# Side-chain swaps in a minibinder against GEP4

The target is phosphatidylglycerophosphatase GEP4 from leotiomyceta.

Target sequence: MPLFSNLPAARLTLSYLLHDPSSVLPHAQVPTFLFLPLPLSAALPSKPSPQVRALVLDKDNTLCPPETNMMHPTYLTKLDKIRSSPEFSHSSHSILIVSNTAGSTASAVHEAEAKALEAELGIPVLRQHPERRKPFCGPDVLKYFSDHGVTSNPAEIVVVGDRLGTDVVMAREMGAWSMWVRDGFRNPEMPGRDYRGSLAKMEVRFERLLRGGLGKRAPFPKGFPS

Starting binder sequence: NIEELEEEIEELEEWLEDYAAIKKIFKKVLKKLKKKKKKPEGEEDDDDEFIPELLEVIIEFLEFEIDDLKEIIKYIAKKMKDLKKLIKKLQ

Computed backbone of the complex, before any changes:
Amino acid sequence: MPLFSNLPAARLTLSYLLHDPSSVLPHAQVPTFLFLPLPLSAALPSKPSPQVRALVLDKDNTLCPPETNMMHPTYLTKLDKIRSSPEFSHSSHSILIVSNTAGSTASAVHEAEAKALEAELGIPVLRQHPERRKPFCGPDVLKYFSDHGVTSNPAEIVVVGDRLGTDVVMAREMGAWSMWVRDGFRNPEMPGRDYRGSLAKMEVRFERLLRGGLGKRAPFPKGFPS
Amino acid sequence: NIEELEEEIEELEEWLEDYAAIKKIFKKVLKKLKKKKKKPEGEEDDDDEFIPELLEVIIEFLEFEIDDLKEIIKYIAKKMKDLKKLIKKLQ
Repeated sequence: MPLFSNLPAARLTLSYLLHDPSSVLPHAQVPTFLFLPLPLSAALPSKPSPQVRALVLDKDNTLCPPETNMMHPTYLTKLDKIRSSPEFSHSSHSILIVSNTAGSTASAVHEAEAKALEAELGIPVLRQHPERRKPFCGPDVLKYFSDHGVTSNPAEIVVVGDRLGTDVVMAREMGAWSMWVRDGFRNPEMPGRDYRGSLAKMEVRFERLLRGGLGKRAPFPKGFPS
Repeated sequence: NIEELEEEIEELEEWLEDYAAIKKIFKKVLKKLKKKKKKPEGEEDDDDEFIPELLEVIIEFLEFEIDDLKEIIKYIAKKMKDLKKLIKKLQ
């Protein structure tokens, strides 16, 4: 199947919007990746705060401009701070990049992109079947962290990304926490440049209307009463 | 070889059927939502949660997805046509 559309993701998003709209909402949000708080657990809305042991990072429009693999030095500095923080320094496998472009097993180009990104960042990139793109690769993410002894509990995982329909919904589907990067990637030297596409901008409006207008809130993972 | 090209065409036909079916579903949902938007104030079902701004954003989302589906279907149809021409040249 060509990568022209994540149509199954669109169907799932539509179903949530019509029948259970709270499920598209993030648990927390920041303007950009640079504002990700440490400890990450303290930014999540539950009391007591969850134990966070694993981090899933989106690439496109979260760490980099869309369709690129080069990270700005300021973003690299932030990533190093996160990697060395107490929540994530316990394992070299505690942070995983999950991208709908890099790491697809159906393409040599995507495998090469994943290898280049891993070499630049020192962080693994999930290899995934093209039919299990976000939001449907939660089982693969859970298996990765379990196989590497990081965690088997999805409520110890935070998914960070710019898209409600892929990143936030994946967290909902797998039972993890979500941190939404509301403004996407912003170049510190050109902070006015907005790389978000039409769907990401619509999702900002969805979130505002659901949370602000209707008082809807994201359901918490198992073991945390909302 | 021709056999591989014929197999690719068969896969594309299956994808075309799937995308067309989903587009039809999205169009049906879109029609229902546009009808709901047109109801005068005070004639809505009292059990419905009325959020005109949210309804507009959902309609916009569906229109975007339907347009994307149209382009994908068009691309698949063209690729199948090109593959059939290639097979004819090889025969």

All structures and effects described here are computed predictions, plausible but untested by experiment.

## Step 1: L54M

Leu54, in the binder's second helix, rests against target Leu210. With L54M, predicted binding holds steady versus the starting design, which remains the current lead. Met54 keeps that contact and also reaches target Leu214. A flexible hydrophobic side chain of similar size appears to serve about as well as leucine.

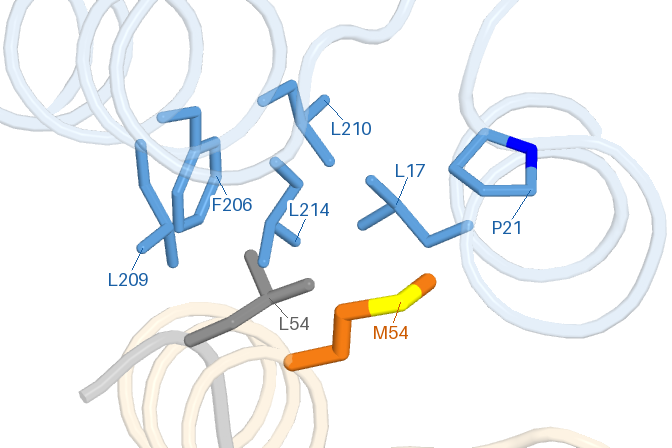
L54M near target Phe206, Leu210 and Leu214, with the old side chain in gray, the new one in orange and target residues in blue. These views use one predicted model apiece and draw its polar contacts as dashes; the text counts only contacts that most of the models share.

## Step 2: F64I

Binder Phe64, in helix 2, covers target Ser198, Leu199 and Met202. F64I likely leaves complex formation unaffected, and the swap is not kept. Ile64 retains Ser198 and Leu199 but gives up Met202, which binder Val57 picks up amid other contact changes. This redistribution may make up for the missing ring.

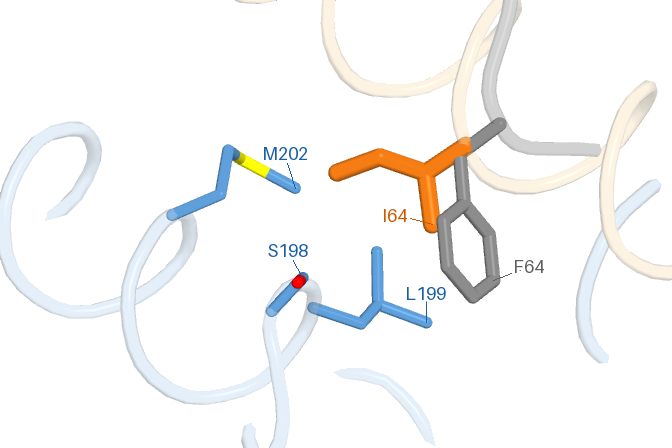
F64I beside target Ser198, Leu199 and Met202.

## Step 3: L69R

Binder Leu69, further along helix 2, touches target Leu7. Due to L69R, the modelled interaction is undermined, so leucine stays. Arg69 still meets Leu7, but the binder shifts: its Ile22 leaves Leu7, and its Phe26 trades target Ala10 and Arg11 for Leu18. A long, charged side chain probably fits poorly into the nonpolar cluster around Leu7.

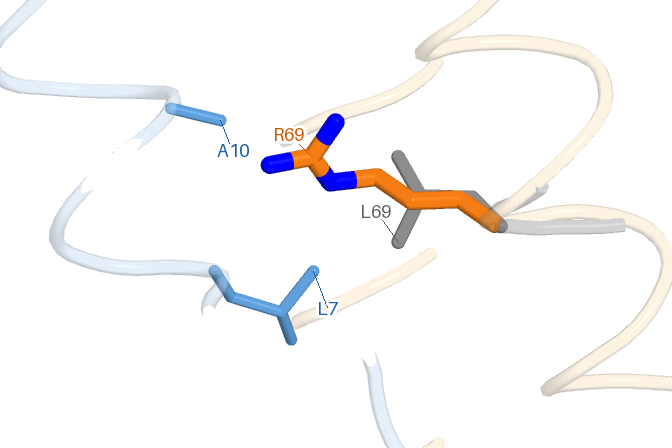
L69R with target Leu7 and Ala10.

## Step 4: E49F+V57Y

Glu49, in a binder loop, only grazes target Leu214 and Lys216, while Val57 in helix 2 lies against target Arg205 and Phe206. With E49F+V57Y, predicted binding improves, and this variant becomes the current lead.

Phe49 finds no lasting partner, whereas Tyr57 spans target Leu17, Met202 and Phe206. Nearby, binder Ile58 gains target Leu18 and binder Phe61 gains Leu17, while some other contacts lapse. The larger ring at 57 plausibly fills a hydrophobic space between target helices, although neither swap is tested alone.

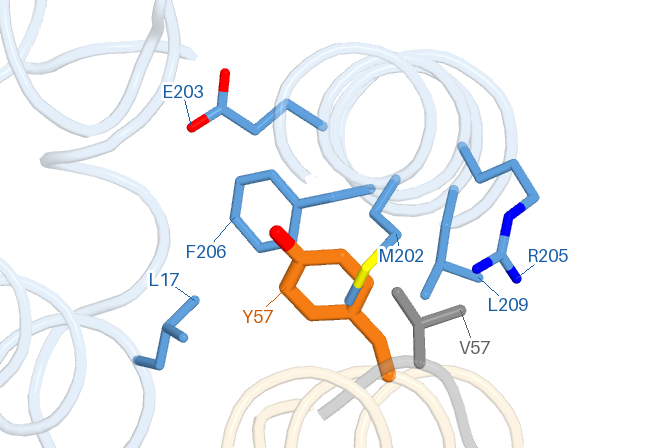
V57Y among target Leu17, Met202, Arg205 and Phe206.

## Step 5: E53Y+E65D

Two glutamates in binder helix 2 change: Glu53, which touches target Leu209, and Glu65, which touches target Ala10. E53Y+E65D likely disfavors complex formation strongly, and both swaps are dropped. The variant cannot be placed reliably on the target, so its contacts are unknown. Aspartate may be too short to reach Ala10, or tyrosine too bulky beside Leu209, but both ideas are conjecture.

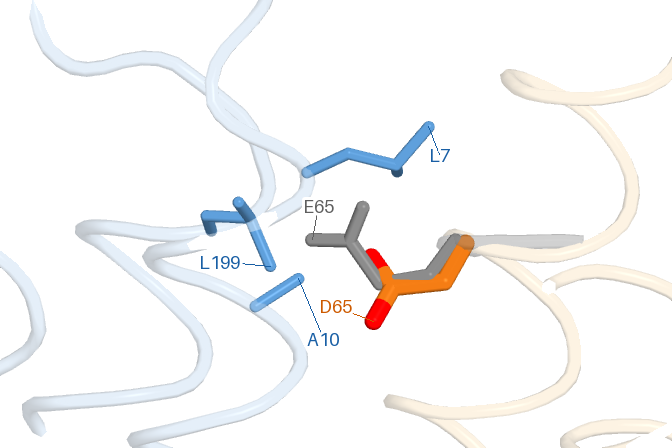
E65D, with the variant laid onto the earlier design's pose, near target Leu7, Ala10 and Leu199.

## Step 6: Y75F

Binder Tyr75, in helix 2, has no persistent contact with the target. After Y75F, the modelled interaction is essentially undisturbed, and the current lead keeps tyrosine. Phe75 settles against Phe4 in the target's N-terminal loop. The added contact brings no evident gain, and the hydroxyl seems dispensable here.

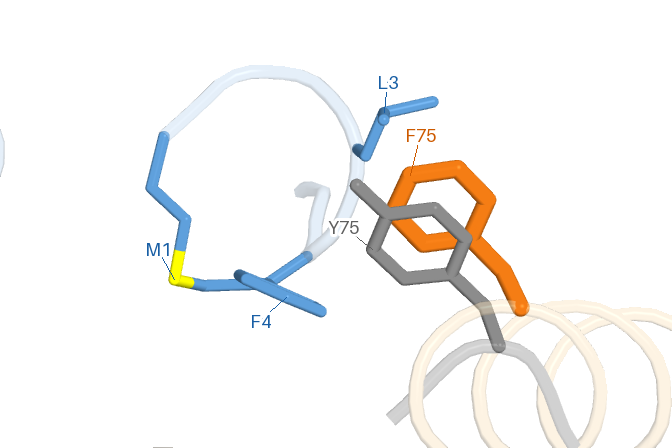
Y75F beside target Met1, Leu3 and Phe4.

## Step 7: Y19F+F64Y

Binder Tyr19, in helix 1, leans on target Leu7, and binder Phe64 on target Ser198 and Leu199. With Y19F+F64Y, predicted binding deteriorates sharply versus the current lead, which stands. Both new rings keep these partners, and Tyr64 adds target Met202, so the contacts do not explain the loss. Removing a hydroxyl at 19 or burying one at 64 could each carry a cost.

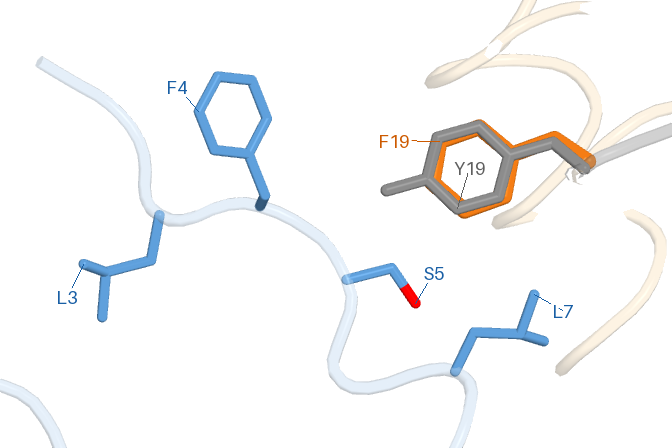
Y19F near target Leu3, Phe4, Ser5 and Leu7.

## Step 8: L54A+E65K

In the current lead, binder Leu54 touches target Phe206, and binder Glu65 touches target Ala10. L54A+E65K likely disfavors complex formation by a wide margin and is set aside. Ala54 only brushes target Phe206 and Leu209, while Lys65 still reaches Ala10; contacts gained elsewhere do not compensate. Lost hydrophobic bulk at 54 is a reasonable suspect, but its effect cannot be separated from the charge reversal at 65.

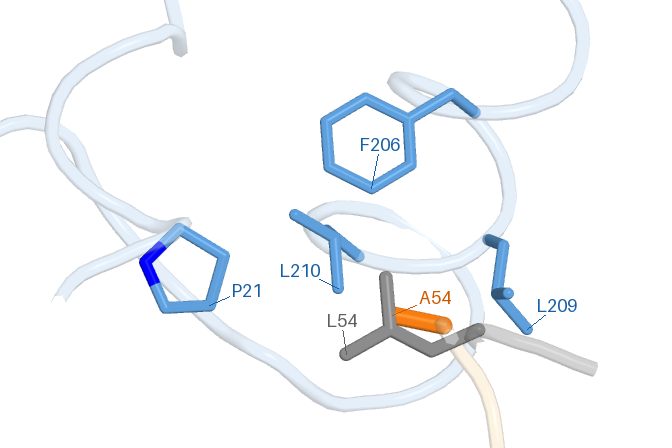
L54A facing target Pro21, Phe206, Leu209 and Leu210.

## Step 9: D18Y

Binder Asp18 sits in helix 1 without a regular partner on the target. Due to D18Y, the modelled interaction is reinforced, and the swap joins the current lead. Tyr18 lies against target Leu7. Replacing a short carboxylate with an aromatic ring probably extends the nonpolar cover over this leucine.

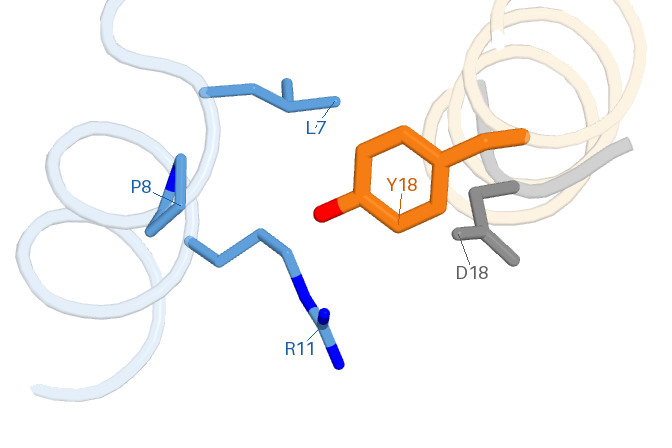
D18Y next to target Leu7, Pro8 and Arg11.

## Step 10: L54Y

Binder Leu54 now contacts target Pro21 and Phe206. With L54Y, predicted binding deteriorates greatly, so leucine is retained. Tyr54 hydrogen-bonds to the backbone of target Leu17 and touches Pro21, Leu209 and Leu210, but loses Phe206; binder Trp15 also parts from target Pro2. Since methionine is tolerated here, the rigid, polar-tipped ring may simply be the wrong shape. A new hydrogen bond need not repay disturbed packing.

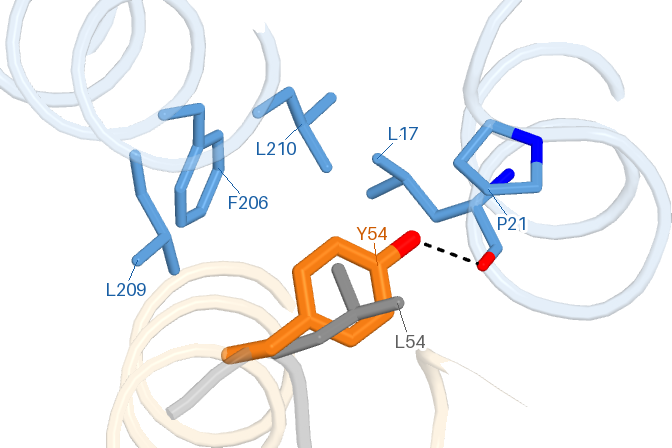
L54Y among target Leu17, Pro21, Phe206, Leu209 and Leu210.

## Step 11: E53P

Binder Glu53, near the start of helix 2, rests on target Leu209. E53P likely leaves complex formation unaffected and is not adopted. Pro53 keeps the same contact, which suggests that the charge matters little. Proline is often tolerated in a helix's first turn, where its missing amide hydrogen is not needed.

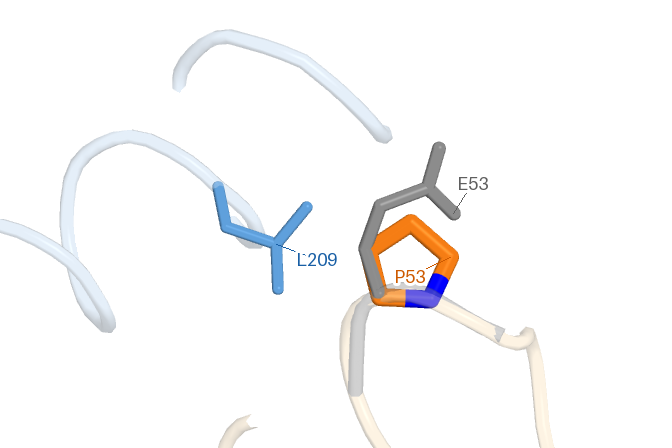
E53P beside target Leu209.

## Step 12: F61L

Binder Phe61, in helix 2, nestles among target Ala10, Thr13, Leu14, Leu17 and Leu199. Due to F61L, the modelled interaction is severely undermined, and the current lead is unchanged. No dependable arrangement of the complex emerges, leaving the contacts of Leu61 uncertain. Leucine preserves hydrophobicity, so the site presumably needs the size and flat face of the ring.

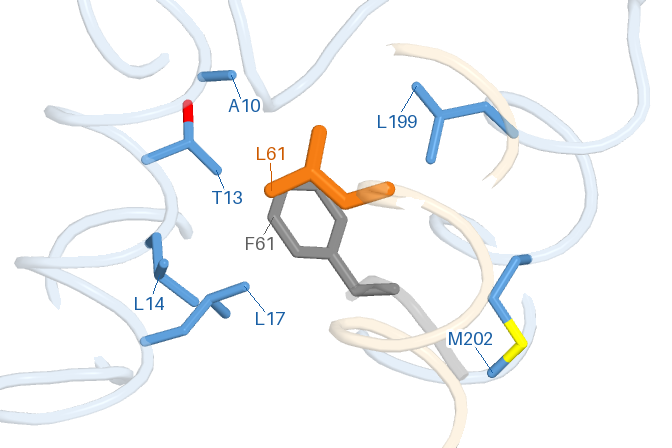
F61L with target Ala10, Thr13, Leu14, Leu17 and Leu199.

## Step 13: Y75D

In the current lead, binder Tyr75 has come to lie against target Phe4. With Y75D, predicted binding deteriorates, and the swap is rejected. Asp75 makes no sustained contact with the target. Together with the neutral result for phenylalanine, this suggests that a ring suits the target's nonpolar loop better than a small, charged group.

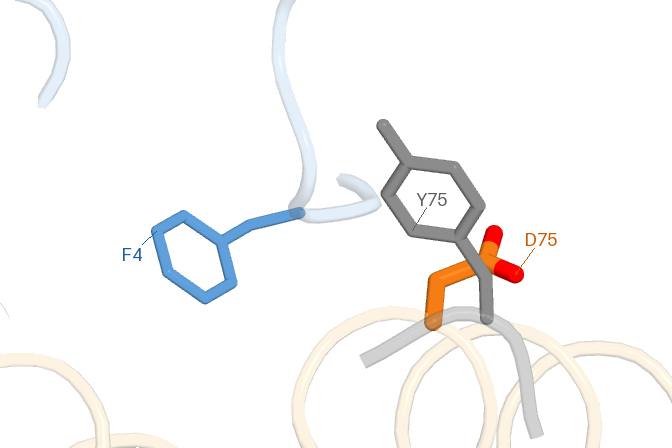
Y75D beside target Phe4.

## Step 14: I22G

Binder Ile22, in helix 1, presses on target Leu7 and Arg11. I22G likely favors complex formation strongly and is carried into the current lead.

Gly22 scarcely reaches Leu7, and binder Trp15 loses target Met1 and Pro2. Binder Tyr19, however, gains hydrogen bonds to the backbone of target Leu3 and Ser5. Removing the branched side chain may let the target's N-terminal segment settle differently against helix 1, outweighing glycine's usual cost to helix stability.

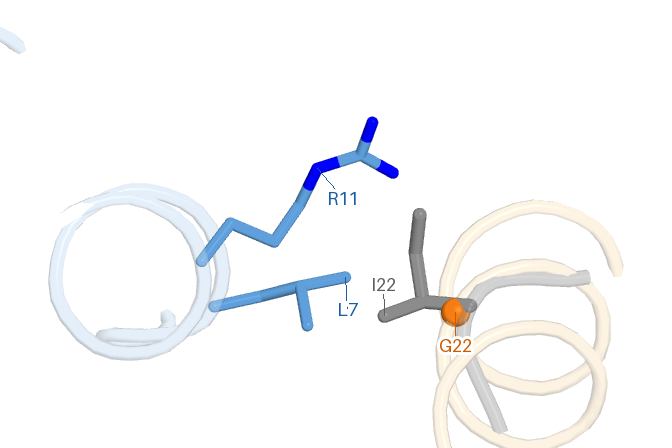
I22G near target Leu7 and Arg11.

## Step 15: G22P+F61L

Binder Gly22 just skims target Leu7, while binder Phe61 contacts target Ala10, Thr13, Leu14, Leu17 and Leu199. Due to G22P+F61L, the modelled interaction is badly undermined, and neither swap is kept.

The binder moves on the target. Pro22 meets Leu7, Leu61 lacks the contacts with Ala10 and Leu17, and binder Tyr19 loses both Leu7 and its backbone hydrogen bonds. F61L is already damaging alone in step 12 and could account for the result. Proline may also distort helix 1, but its share is unknown.

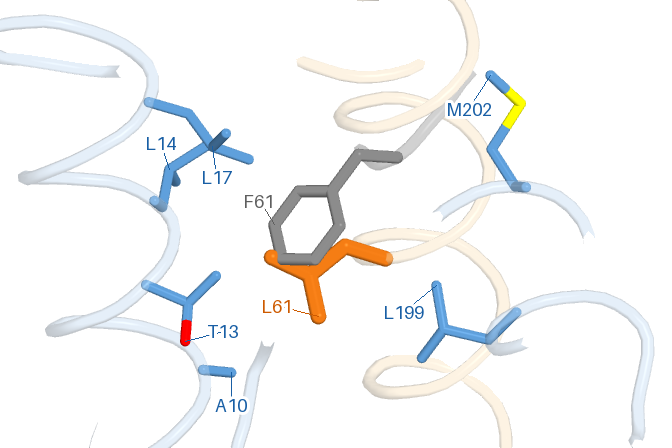
F61L amid target Ala10, Thr13, Leu14, Leu17, Leu199 and Met202.

## Step 16: Y18F+F26I

In binder helix 1, Tyr18 touches target Leu7, and Phe26 spreads over target Leu7, Ala10, Arg11 and Leu14. Y18F+F26I likely disfavors complex formation heavily, so the current lead stands. The predicted placement is too uncertain for contacts to be read. Losing the broad ring at 26 seems a bigger disruption than losing the hydroxyl at 18, though the pair cannot establish this.

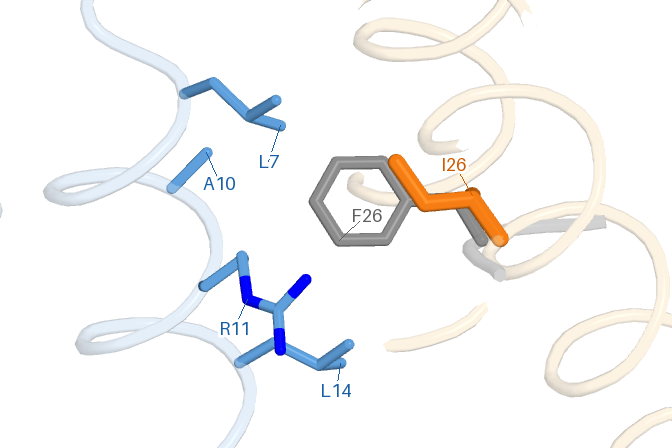
F26I, with the variant superimposed on the earlier design's pose, near target Leu7, Ala10, Arg11 and Leu14.

## Step 17: F49W+L54I

Phe49, in the binder loop, makes glancing contact with target Leu17, and binder Leu54 sits against target Pro21 and Phe206. With F49W+L54I, predicted binding holds steady, and the pair is not taken up. Trp49 reaches target Leu18, Ile54 touches target Phe206, Leu210 and Leu214, and binder Phe64 regains target Met202. The result is consistent with position 54 accepting medium-sized hydrophobic residues, and extra contacts again bring no clear benefit.

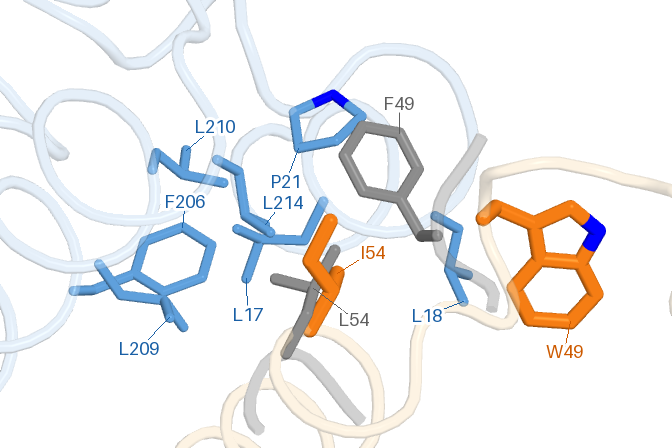
L54I and F49W with target Leu17, Leu18, Pro21, Phe206, Leu210 and Leu214.

## The resulting design

The best design is the lead from step 14. It carries D18Y+I22G+E49F+V57Y and is predicted to bind far better than the starting design, with a confidently modelled interface.

Final binder sequence: NIEELEEEIEELEEWLEYYAAGKKIFKKVLKKLKKKKKKPEGEEDDDDFFIPELLEYIIEFLEFEIDDLKEIIKYIAKKMKDLKKLIKKLQ

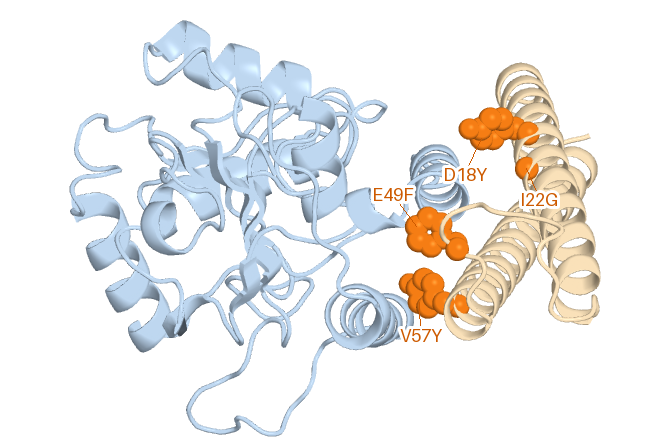
The whole final complex, with the target in pale blue, the binder in pale orange and side chains that differ from the start as orange spheres.

## What the target wants from a binder

The predictions favor a largely hydrophobic face with aromatic rings at its center. Binder Phe61, bridging target Ala10, Thr13, Leu14, Leu17 and Leu199, has the clearest support. Binder Phe26 and Tyr57 cover neighboring surface, though the evidence for each comes from paired swaps. Binder Glu60 adds a salt bridge to target Arg205, whose value is untested.

Around target Leu7 and the preceding loop, the favored binder has Tyr18, Leu69, a ring at 75, and Tyr19 hydrogen-bonded to the target backbone. Glycine is strongly preferred to isoleucine at 22, apparently because it leaves room. Near target Phe206, binder position 54 suits a medium-sized hydrophobic residue such as leucine or methionine. Position 53 tolerates proline, and 64 tolerates isoleucine.

The predictions argue against leucine at binder position 61, tyrosine at 54, arginine at 69 and aspartate at 75. They also disfavor E53Y+E65D, Y19F+F64Y, L54A+E65K, G22P+F61L and Y18F+F26I as pairs. Throughout, they appear to reward a side chain's fit to its site more than the mere addition of contacts.